# Side-chain substitutions in a minibinder against a Chloroflexota monooxygenase

A glutamate among hydrophobic side chains distinguishes this site on the target, an antibiotic biosynthesis monooxygenase from a Chloroflexota bacterium. The binder is a helical protein of 89 residues. All structures and binding outcomes described here are predicted, and none is measured.

Target sequence: MVCLIFRAKAKPGKEDEAVKAMTKMAETVQAQEPGALAYVLHRLQEDPSTIVLYEQYADDAAFQGHTGTSHMGEMRSAFADLFDTTQVKVERLEHVAGFTRGEPS

Starting binder sequence: SVEMEIRKTEKLAKEIKKLKKKAKKSKKLSKHRKKAFLEMLNYFESVLKRLKKALEKGDKKEAKRLMEQAESLEYILSPSHGIDDKSLQ

Computed backbone of the complex, before any changes:
Amino acid sequence: MVCLIFRAKAKPGKEDEAVKAMTKMAETVQAQEPGALAYVLHRLQEDPSTIVLYEQYADDAAFQGHTGTSHMGEMRSAFADLFDTTQVKVERLEHVAGFTRGEPS
Amino acid sequence: SVEMEIRKTEKLAKEIKKLKKKAKKSKKLSKHRKKAFLEMLNYFESVLKRLKKALEKGDKKEAKRLMEQAESLEYILSPSHGIDDKSLQ
């Protein structure tokens, strides 16, 4: 299982556009990547320009597949226009325990 | 080892330079997106240059900080540790 937190700050004036792009990305991941077990997008309440995304993949192959998708390529091409790339952070997590409640699809 | 990390940093910097050349020639990116993408790659190169210097000086705290930043930027850019994406053509 591959788990990570992705954190990024939108450029000033791009906050809504950035969230919209990330929302579309999450919808595409849900529809096209059955090996993506979680892709949960958040805004920090104390700084809504900052997004926090929890990602979980079944195994390393699912994670590598995600990074190679065409929709990930499109997100990369837009990313620097939407986000301050000096304020990006990725944290790899060891899964210990827990669940998310949702309907099987 | 420190020597291995320096070599990895140098290799990644060469890959970023190649990607900059591909991005400059891209017909799919608008001028605005191309500029933003190249600015991100320039920043990544600066992080890698600073990382190499910190490793050479034995500045472990600064090297750790810069490694974390480089890994975050690499996650954005690399589908499999290579940035050869058809979306740039």
């Amino acid at each position: 299982m591959v788990c990570l937190i992705f954190r990024a700050k939108a450029k000033p004036g791009k906050e809504d556009e950035a969230v919209k792009a990330m929302t579309k990305m999450a919808e595409t991941v849900q529809a096209q990547e059955p090996g993506a077990l979680a892709y949960v997008l958040h805004r920090l309440q104390e700084d809504p320009s900052t997004i926090v995304l929890y990602e979980q993949y079944a195994d390393d192959a699912a994670f590598q597949g995600h990074t190679g998708t065409s929709h990930m390529g499109e997100m990369r091409s837009a990313f620097a226009d939407l986000f301050d790339t000096t304020q990006v952070k990725v944290e790899r997590l060891e899964h210990v325990a827990g669940f998310t409640r949702g309907e099987p699809s | 080892s420190v020597e291995m990390e320096i070599r990895k940093t140098e290799k990644l910097a060469k890959e970023i330079k190649k990607l900059k050349k591909k991005a400059k020639k891209s017909k799919k990116l608008s001028k605005h997106r191309k500029k933003a993408f190249l600015e991100m790659l320039n920043y990544f190169e600066s992080v890698l240059k600073r990382l190499k210097k910190a490793l050479e000086k034995g500045d472990k705290k600064e090297a750790k900080r810069l490694m974390e930043q480089a890994e975050s930027l690499e996650y954005i850019l690399s589908p499999s540790h290579g940035i050869d994406d058809k979306s740039l053509q």

In the starting model, that glutamate, Glu55, hydrogen-bonds to Tyr75 in the binder's third helix. The binder's second helix lies against the target surface around Ala80, Asp81 and Thr85.

## The third helix and the target's hydrophobic surface

The first design combines K18E and I76A, and predicted affinity falls. Binder position 18, in the first helix, has no stable contact in either form. Ile76, in the third helix, rests against target Phe79 and Val88, whereas alanine reaches only Phe79, and backbone hydrogen bonds to target Arg76 disappear. Reduced packing is a plausible cause, although the substitutions are not separated.

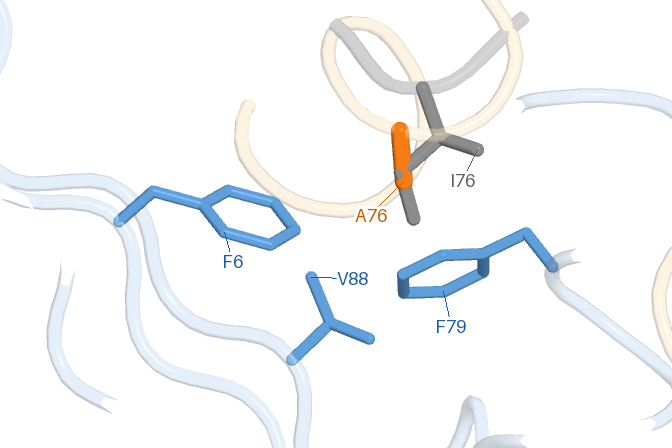
I76A is shown with target Phe79 and Val88, with the old side chain gray, the new one orange and target residues blue. Here and below, any dashes link polar atoms that lie close in one sampled model; only those that persist from model to model count as bonds in the text.

With L73W and Y75Q, the modelled interface deteriorates sharply from the start. Binder Tyr75 nestles among target Leu4, Phe6, Phe63, Met72 and Val90. Glutamine meets only target Val90 and Arg92 and lacks the bond to Glu55. The nearby tryptophan engages target Phe79 and Thr85, but the binder shifts and its Ile76 loses Phe79.

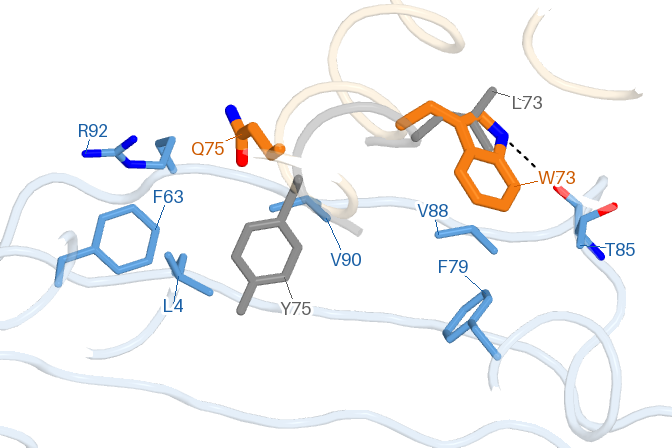
Y75Q and L73W are shown with target Phe63, Phe79, Thr85 and Val90.

A design carrying F37Y and Y75R is expected to be a weaker binder than the start. The new second-helix tyrosine lies against target Arg76 and Ser77, but binder Arg75 retains only target Val90. A flexible, charged side chain probably substitutes poorly for a ring that covers hydrophobic surface and presents a hydroxyl.

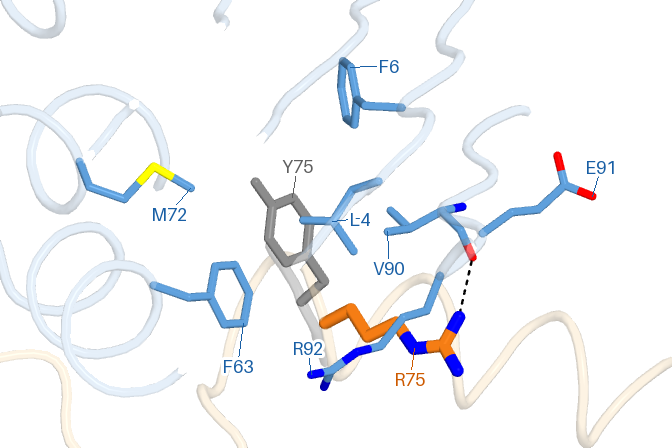
Y75R is shown with target Leu4, Phe6, Phe63, Met72 and Val90.

Predicted affinity falls steeply when A36N and F37L accompany Y75R. In the binder's second helix, Asn36 adds a hydrogen bond to target Asp81, and Leu37 only grazes target Ala80. Binder Arg75 again keeps just target Val90. The contacts do not explain the larger decline, and the starting design remains the running best.

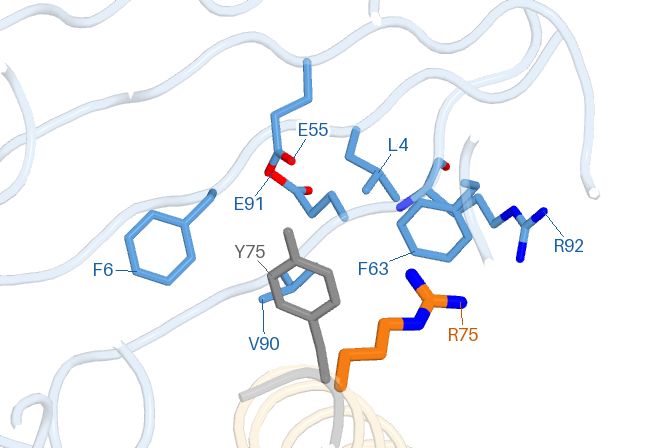
Y75R is shown with target Phe6, Glu55, Phe63 and Val90.

Pairing S72A with I83S improves the modelled interface, and both are carried forward. Binder Ala72, in the third helix, gives up serine's contact and backbone hydrogen bond with target Val90 but stays against Val88 and Lys89, while binder Glu71 now meets Val90. A methyl group may suit this target strand. Position 83, in the binder's fourth helix, has no persistent contact at this stage, yet its contribution cannot be excluded.

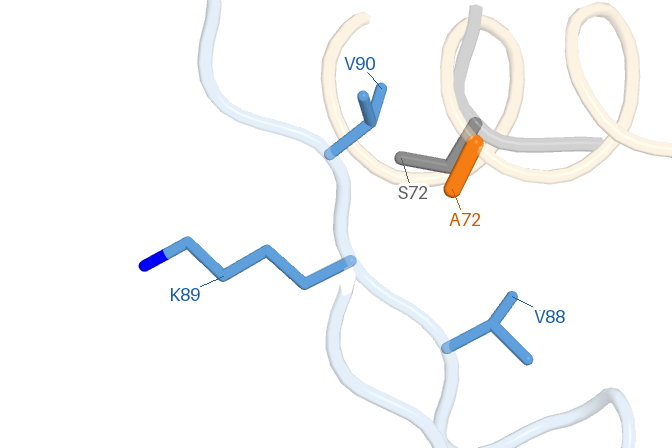
S72A is shown with target Val88, Lys89 and Val90.

## Around the target's Arg76 helix

L77A alone raises predicted affinity and joins the running best. Binder Leu77, in the third helix, leans on target Arg76 and bonds to it through the backbone, whereas alanine hardly reaches it. The arginine now bonds to the backbone of binder Tyr75 instead of Ile76 and Leu77. Binder Ile76 also gains target Thr85, and binder Ser87 bonds to the backbone of target Gly73. Removing bulk may let neighbouring residues settle more favorably.

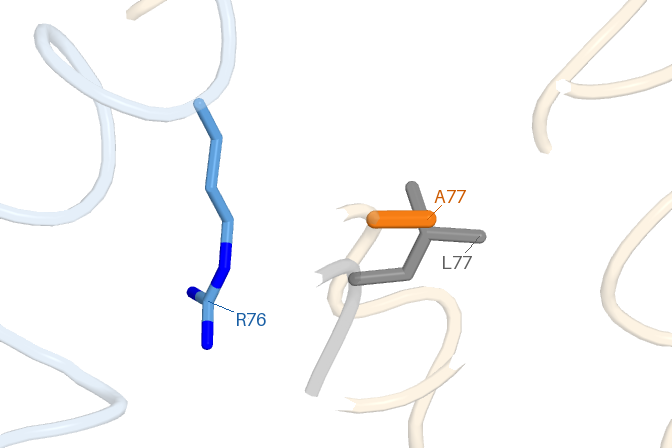
L77A is shown with target Arg76.

The design with R33D and I76Y is expected to be a much weaker binder. Arg33, in the binder's second helix, lies against target Ala78 and Asp81. Aspartate loses both, possibly through charge repulsion. Binder Tyr76 keeps target Phe6 and Phe79 but trades Thr85 and Val88 for Arg76, and binder Tyr75 loses a hydrogen bond to target His66. Either substitution could be responsible.

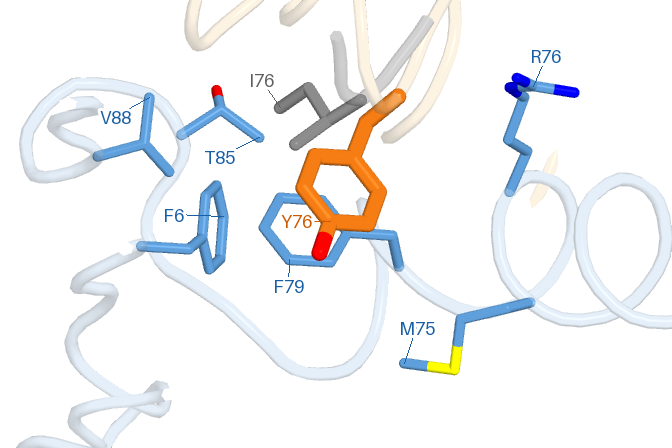
I76Y is shown with target Phe6, Arg76, Phe79, Thr85 and Val88.

R33S, D85L and S87F together make the modelled interface deteriorate markedly. Binder Ser33 hydrogen-bonds to target Asp81 but lacks arginine's packing. In the binder's fourth helix, neither Leu85 nor Phe87 finds a lasting partner, and the bond to target Gly73 is gone. Exposed hydrophobic groups may add to the cost.

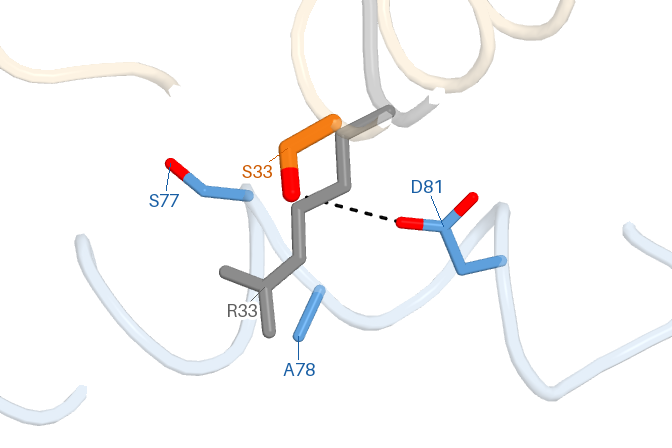
R33S is shown with target Ser77, Ala78 and Asp81.

D84T leaves predicted affinity essentially unchanged and is not retained. The fourth-helix aspartate has no stable target contact, and threonine merely brushes target Arg76, consistent with a peripheral position.

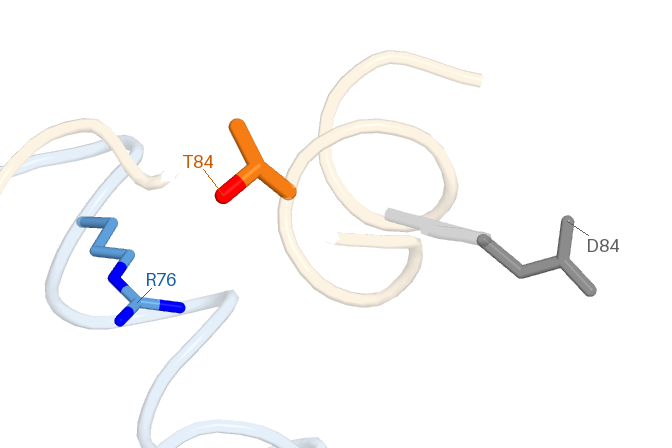
D84T is shown with target Arg76, with the old binder laid onto the new pose.

The modelled interface holds about level with S87A, so the running best stays as it is. Alanine cannot form serine's hydrogen bond to the backbone of target Gly73 but still sits against that residue, which suggests the bond contributes little.

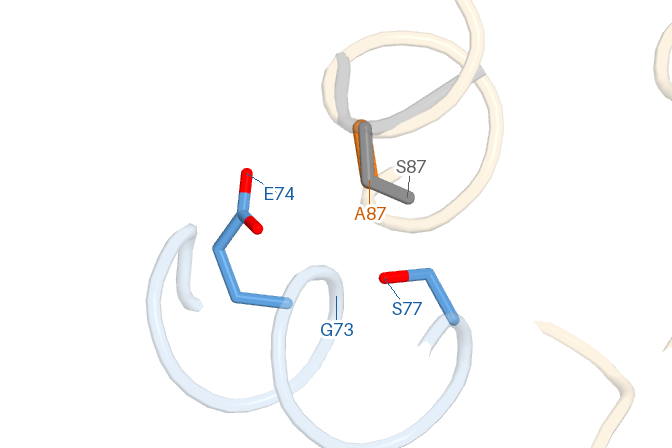
S87A is shown with target Gly73, Glu74 and Ser77.

Combining E71Q, A77W and S78Y makes predicted affinity fall sharply. Neutralizing binder Glu71, in the third helix, removes a salt bridge to target Arg92. The tryptophan rests on target Arg76, but tyrosine in the following binder loop loses serine's hydrogen bond to that arginine. Binder Tyr75 also loses target Met72 and its bonds to His66 and Arg76, so the added bulk may disturb its seating.

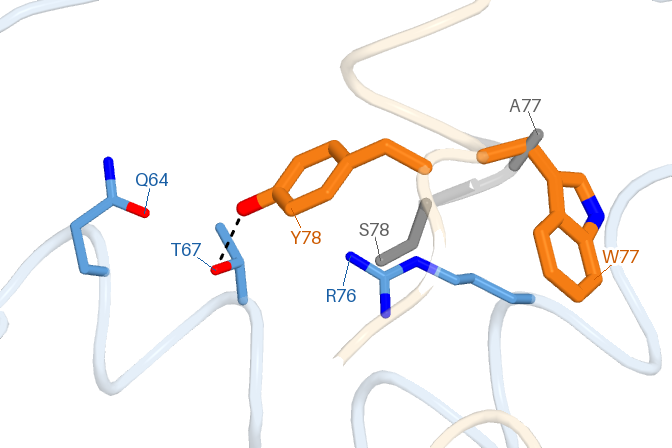
A77W and S78Y are shown with target Gln64, Thr67 and Arg76.

With S78G, D84T and S87A, the design is expected to be a stronger binder and becomes the running best. Binder Gly78 forgoes serine's bond to target Arg76, Thr84 makes only glancing contact, and Ala87 lies against target Gly73 and Glu74. Elsewhere, binder Lys28 gains a salt bridge to Glu74, while binder Phe37 and Tyr75 reach target Ser77 and Thr67, respectively. Since D84T and S87A are each neutral alone, a compact, flexible glycine is the likeliest contributor, although the substitutions may act jointly.

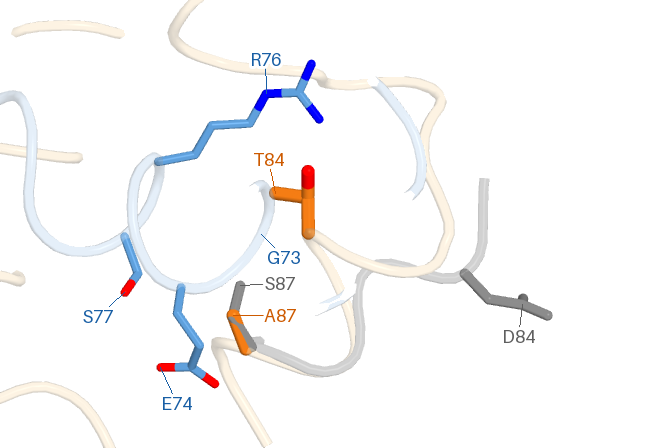
S87A and D84T are shown with target Gly73, Glu74, Arg76 and Ser77.

## The target's Val88 strand and the interface margins

Predicted affinity is about the same with Q69R, which is not carried forward. This third-helix glutamine only skims target Thr85, Thr86 and Val88, and arginine skims Thr86 without finding a partner for its charge.

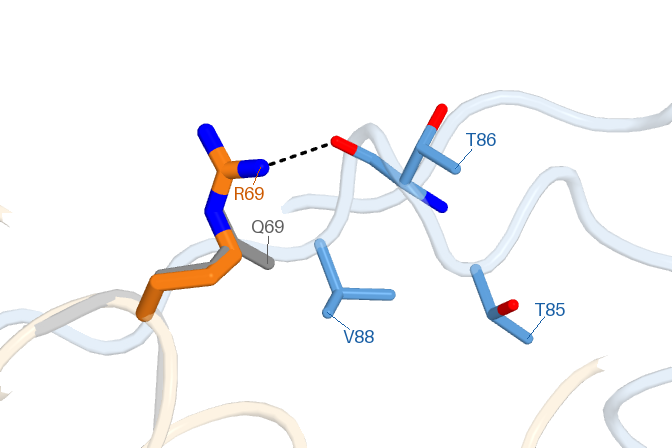
Q69R is shown with target Thr85, Thr86 and Val88.

Under A36V, E71F and G78N, the modelled interface deteriorates severely. Binder Val36 keeps alanine's partners, target Ala80 and Asp81. Phenylalanine replaces the salt bridge to target Arg92 with packing against Val90 and Arg92, and binder Tyr75 loses Val90. The asparagine bonds to the backbone of target Thr67, while binder His81 loses Thr67 and binder Ser83 loses a bond to target Gly68. New contacts appear to come at the expense of existing ones.

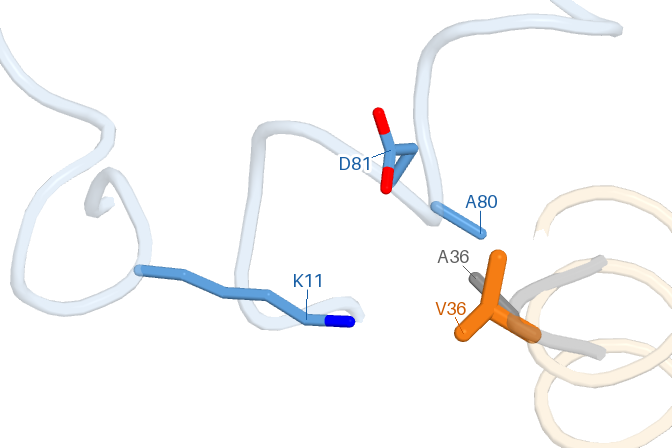
A36V is shown with target Lys11, Ala80 and Asp81.

A72N with G78L gives a design expected to be a weaker binder. Asparagine hydrogen-bonds to the backbone of target Val88 and Val90, and the leucine's backbone bonds to target Arg76. However, the salt bridges from binder Lys28 and Glu71 disappear, as does the bond from binder Tyr75 to target His66. Either larger side chain may unsettle the fit.

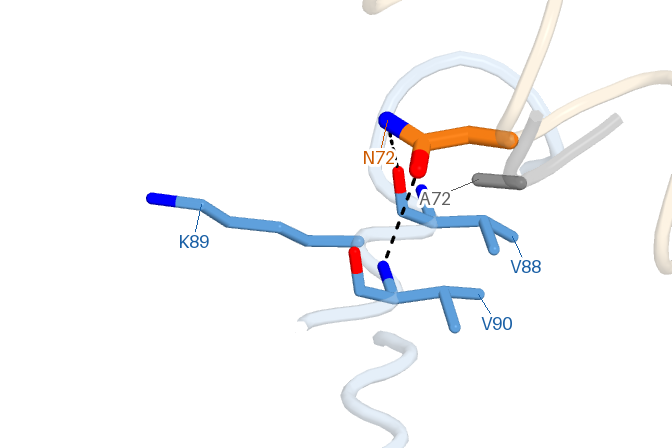
A72N is shown with target Val88, Lys89 and Val90.

G78W and A87L bring a large fall in predicted affinity. Tryptophan lies against target Thr67 and Arg76, but leucine loses alanine's contacts with target Gly73 and Glu74. The contacts that binder Lys28, Phe37 and Tyr75 gained alongside Gly78 all vanish, which suggests little room for bulk at one or both positions.

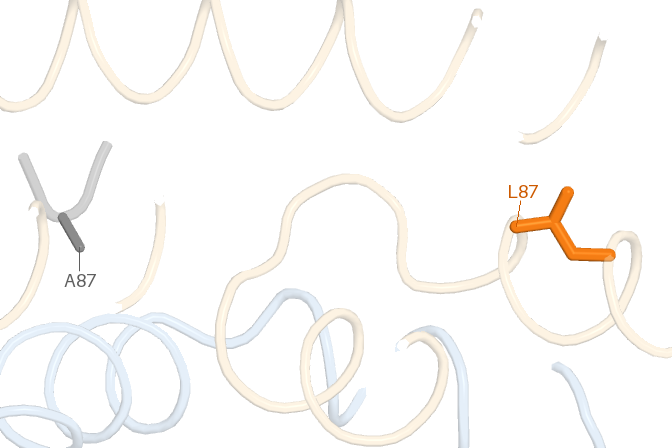
A87L is shown with the old binder laid onto the new pose and no target residue near enough to draw.

The modelled interface deteriorates with A72K alone. Alanine fits against target Val88 and Lys89, whereas lysine scarcely touches the strand. Binder Glu71 loses its salt bridge, and binder Tyr75 loses its bonds to target Glu55 and His66. Lysine's length, and perhaps its charge near target Lys89, probably disturbs the placement of the third helix.

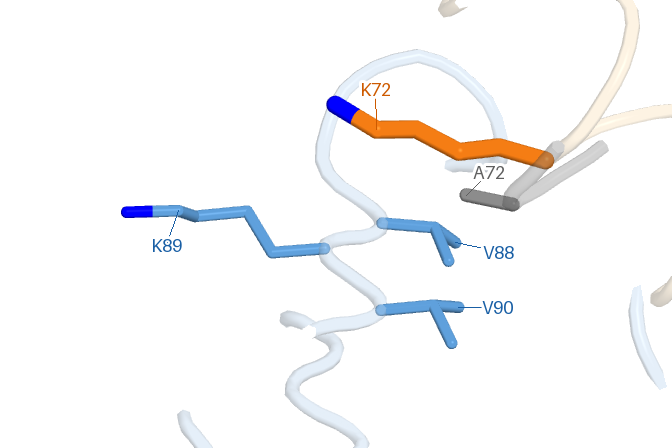
A72K is shown with target Val88, Lys89 and Val90.

## The whole interface

The overall best design carries S72A, L77A, S78G, I83S, D84T and S87A. It is expected to be a much stronger binder than the start, and its interface is predicted with confidence.

Final binder sequence: SVEMEIRKTEKLAKEIKKLKKKAKKSKKLSKHRKKAFLEMLNYFESVLKRLKKALEKGDKKEAKRLMEQAEALEYIAGPSHGSTDKALQ

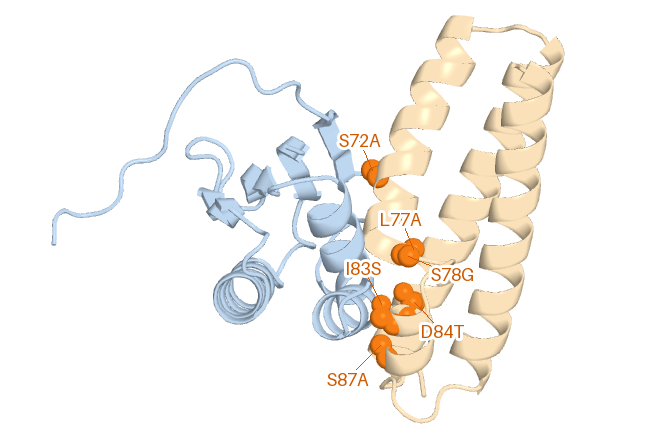
The final complex is shown with the target pale blue, the binder pale orange and side chains that differ from the start as orange spheres.

The predictions favor a core formed by binder Tyr75 and Ile76. The tyrosine covers target Phe6, Phe63, Met72 and Val90 and hydrogen-bonds to Glu55 and His66, while the branched isoleucine fits against target Phe6, Phe79, Thr85 and Val88. Around this core they favor small binder residues, with alanine at 72 and 77 and glycine at 78. Either alanine or serine suits position 87.

At the margins, the favored model pairs binder Glu71 with target Arg92 and binder Lys28 with target Glu74. Binder Arg33, Ala36, Phe37, Met40 and Tyr43 supply second-helix packing, and binder Ser83 bonds to the backbone of target Gly68 and Thr69.

The predictions disfavor designs that replace binder Tyr75, Ile76, Arg33 or Glu71, or add bulk at 72, 77, 78 or 87, although only the effects at 72 and 77 are isolated by single substitutions. They favor keeping the tyrosine seated and the salt bridges intact over adding hydrogen bonds or larger side chains nearby.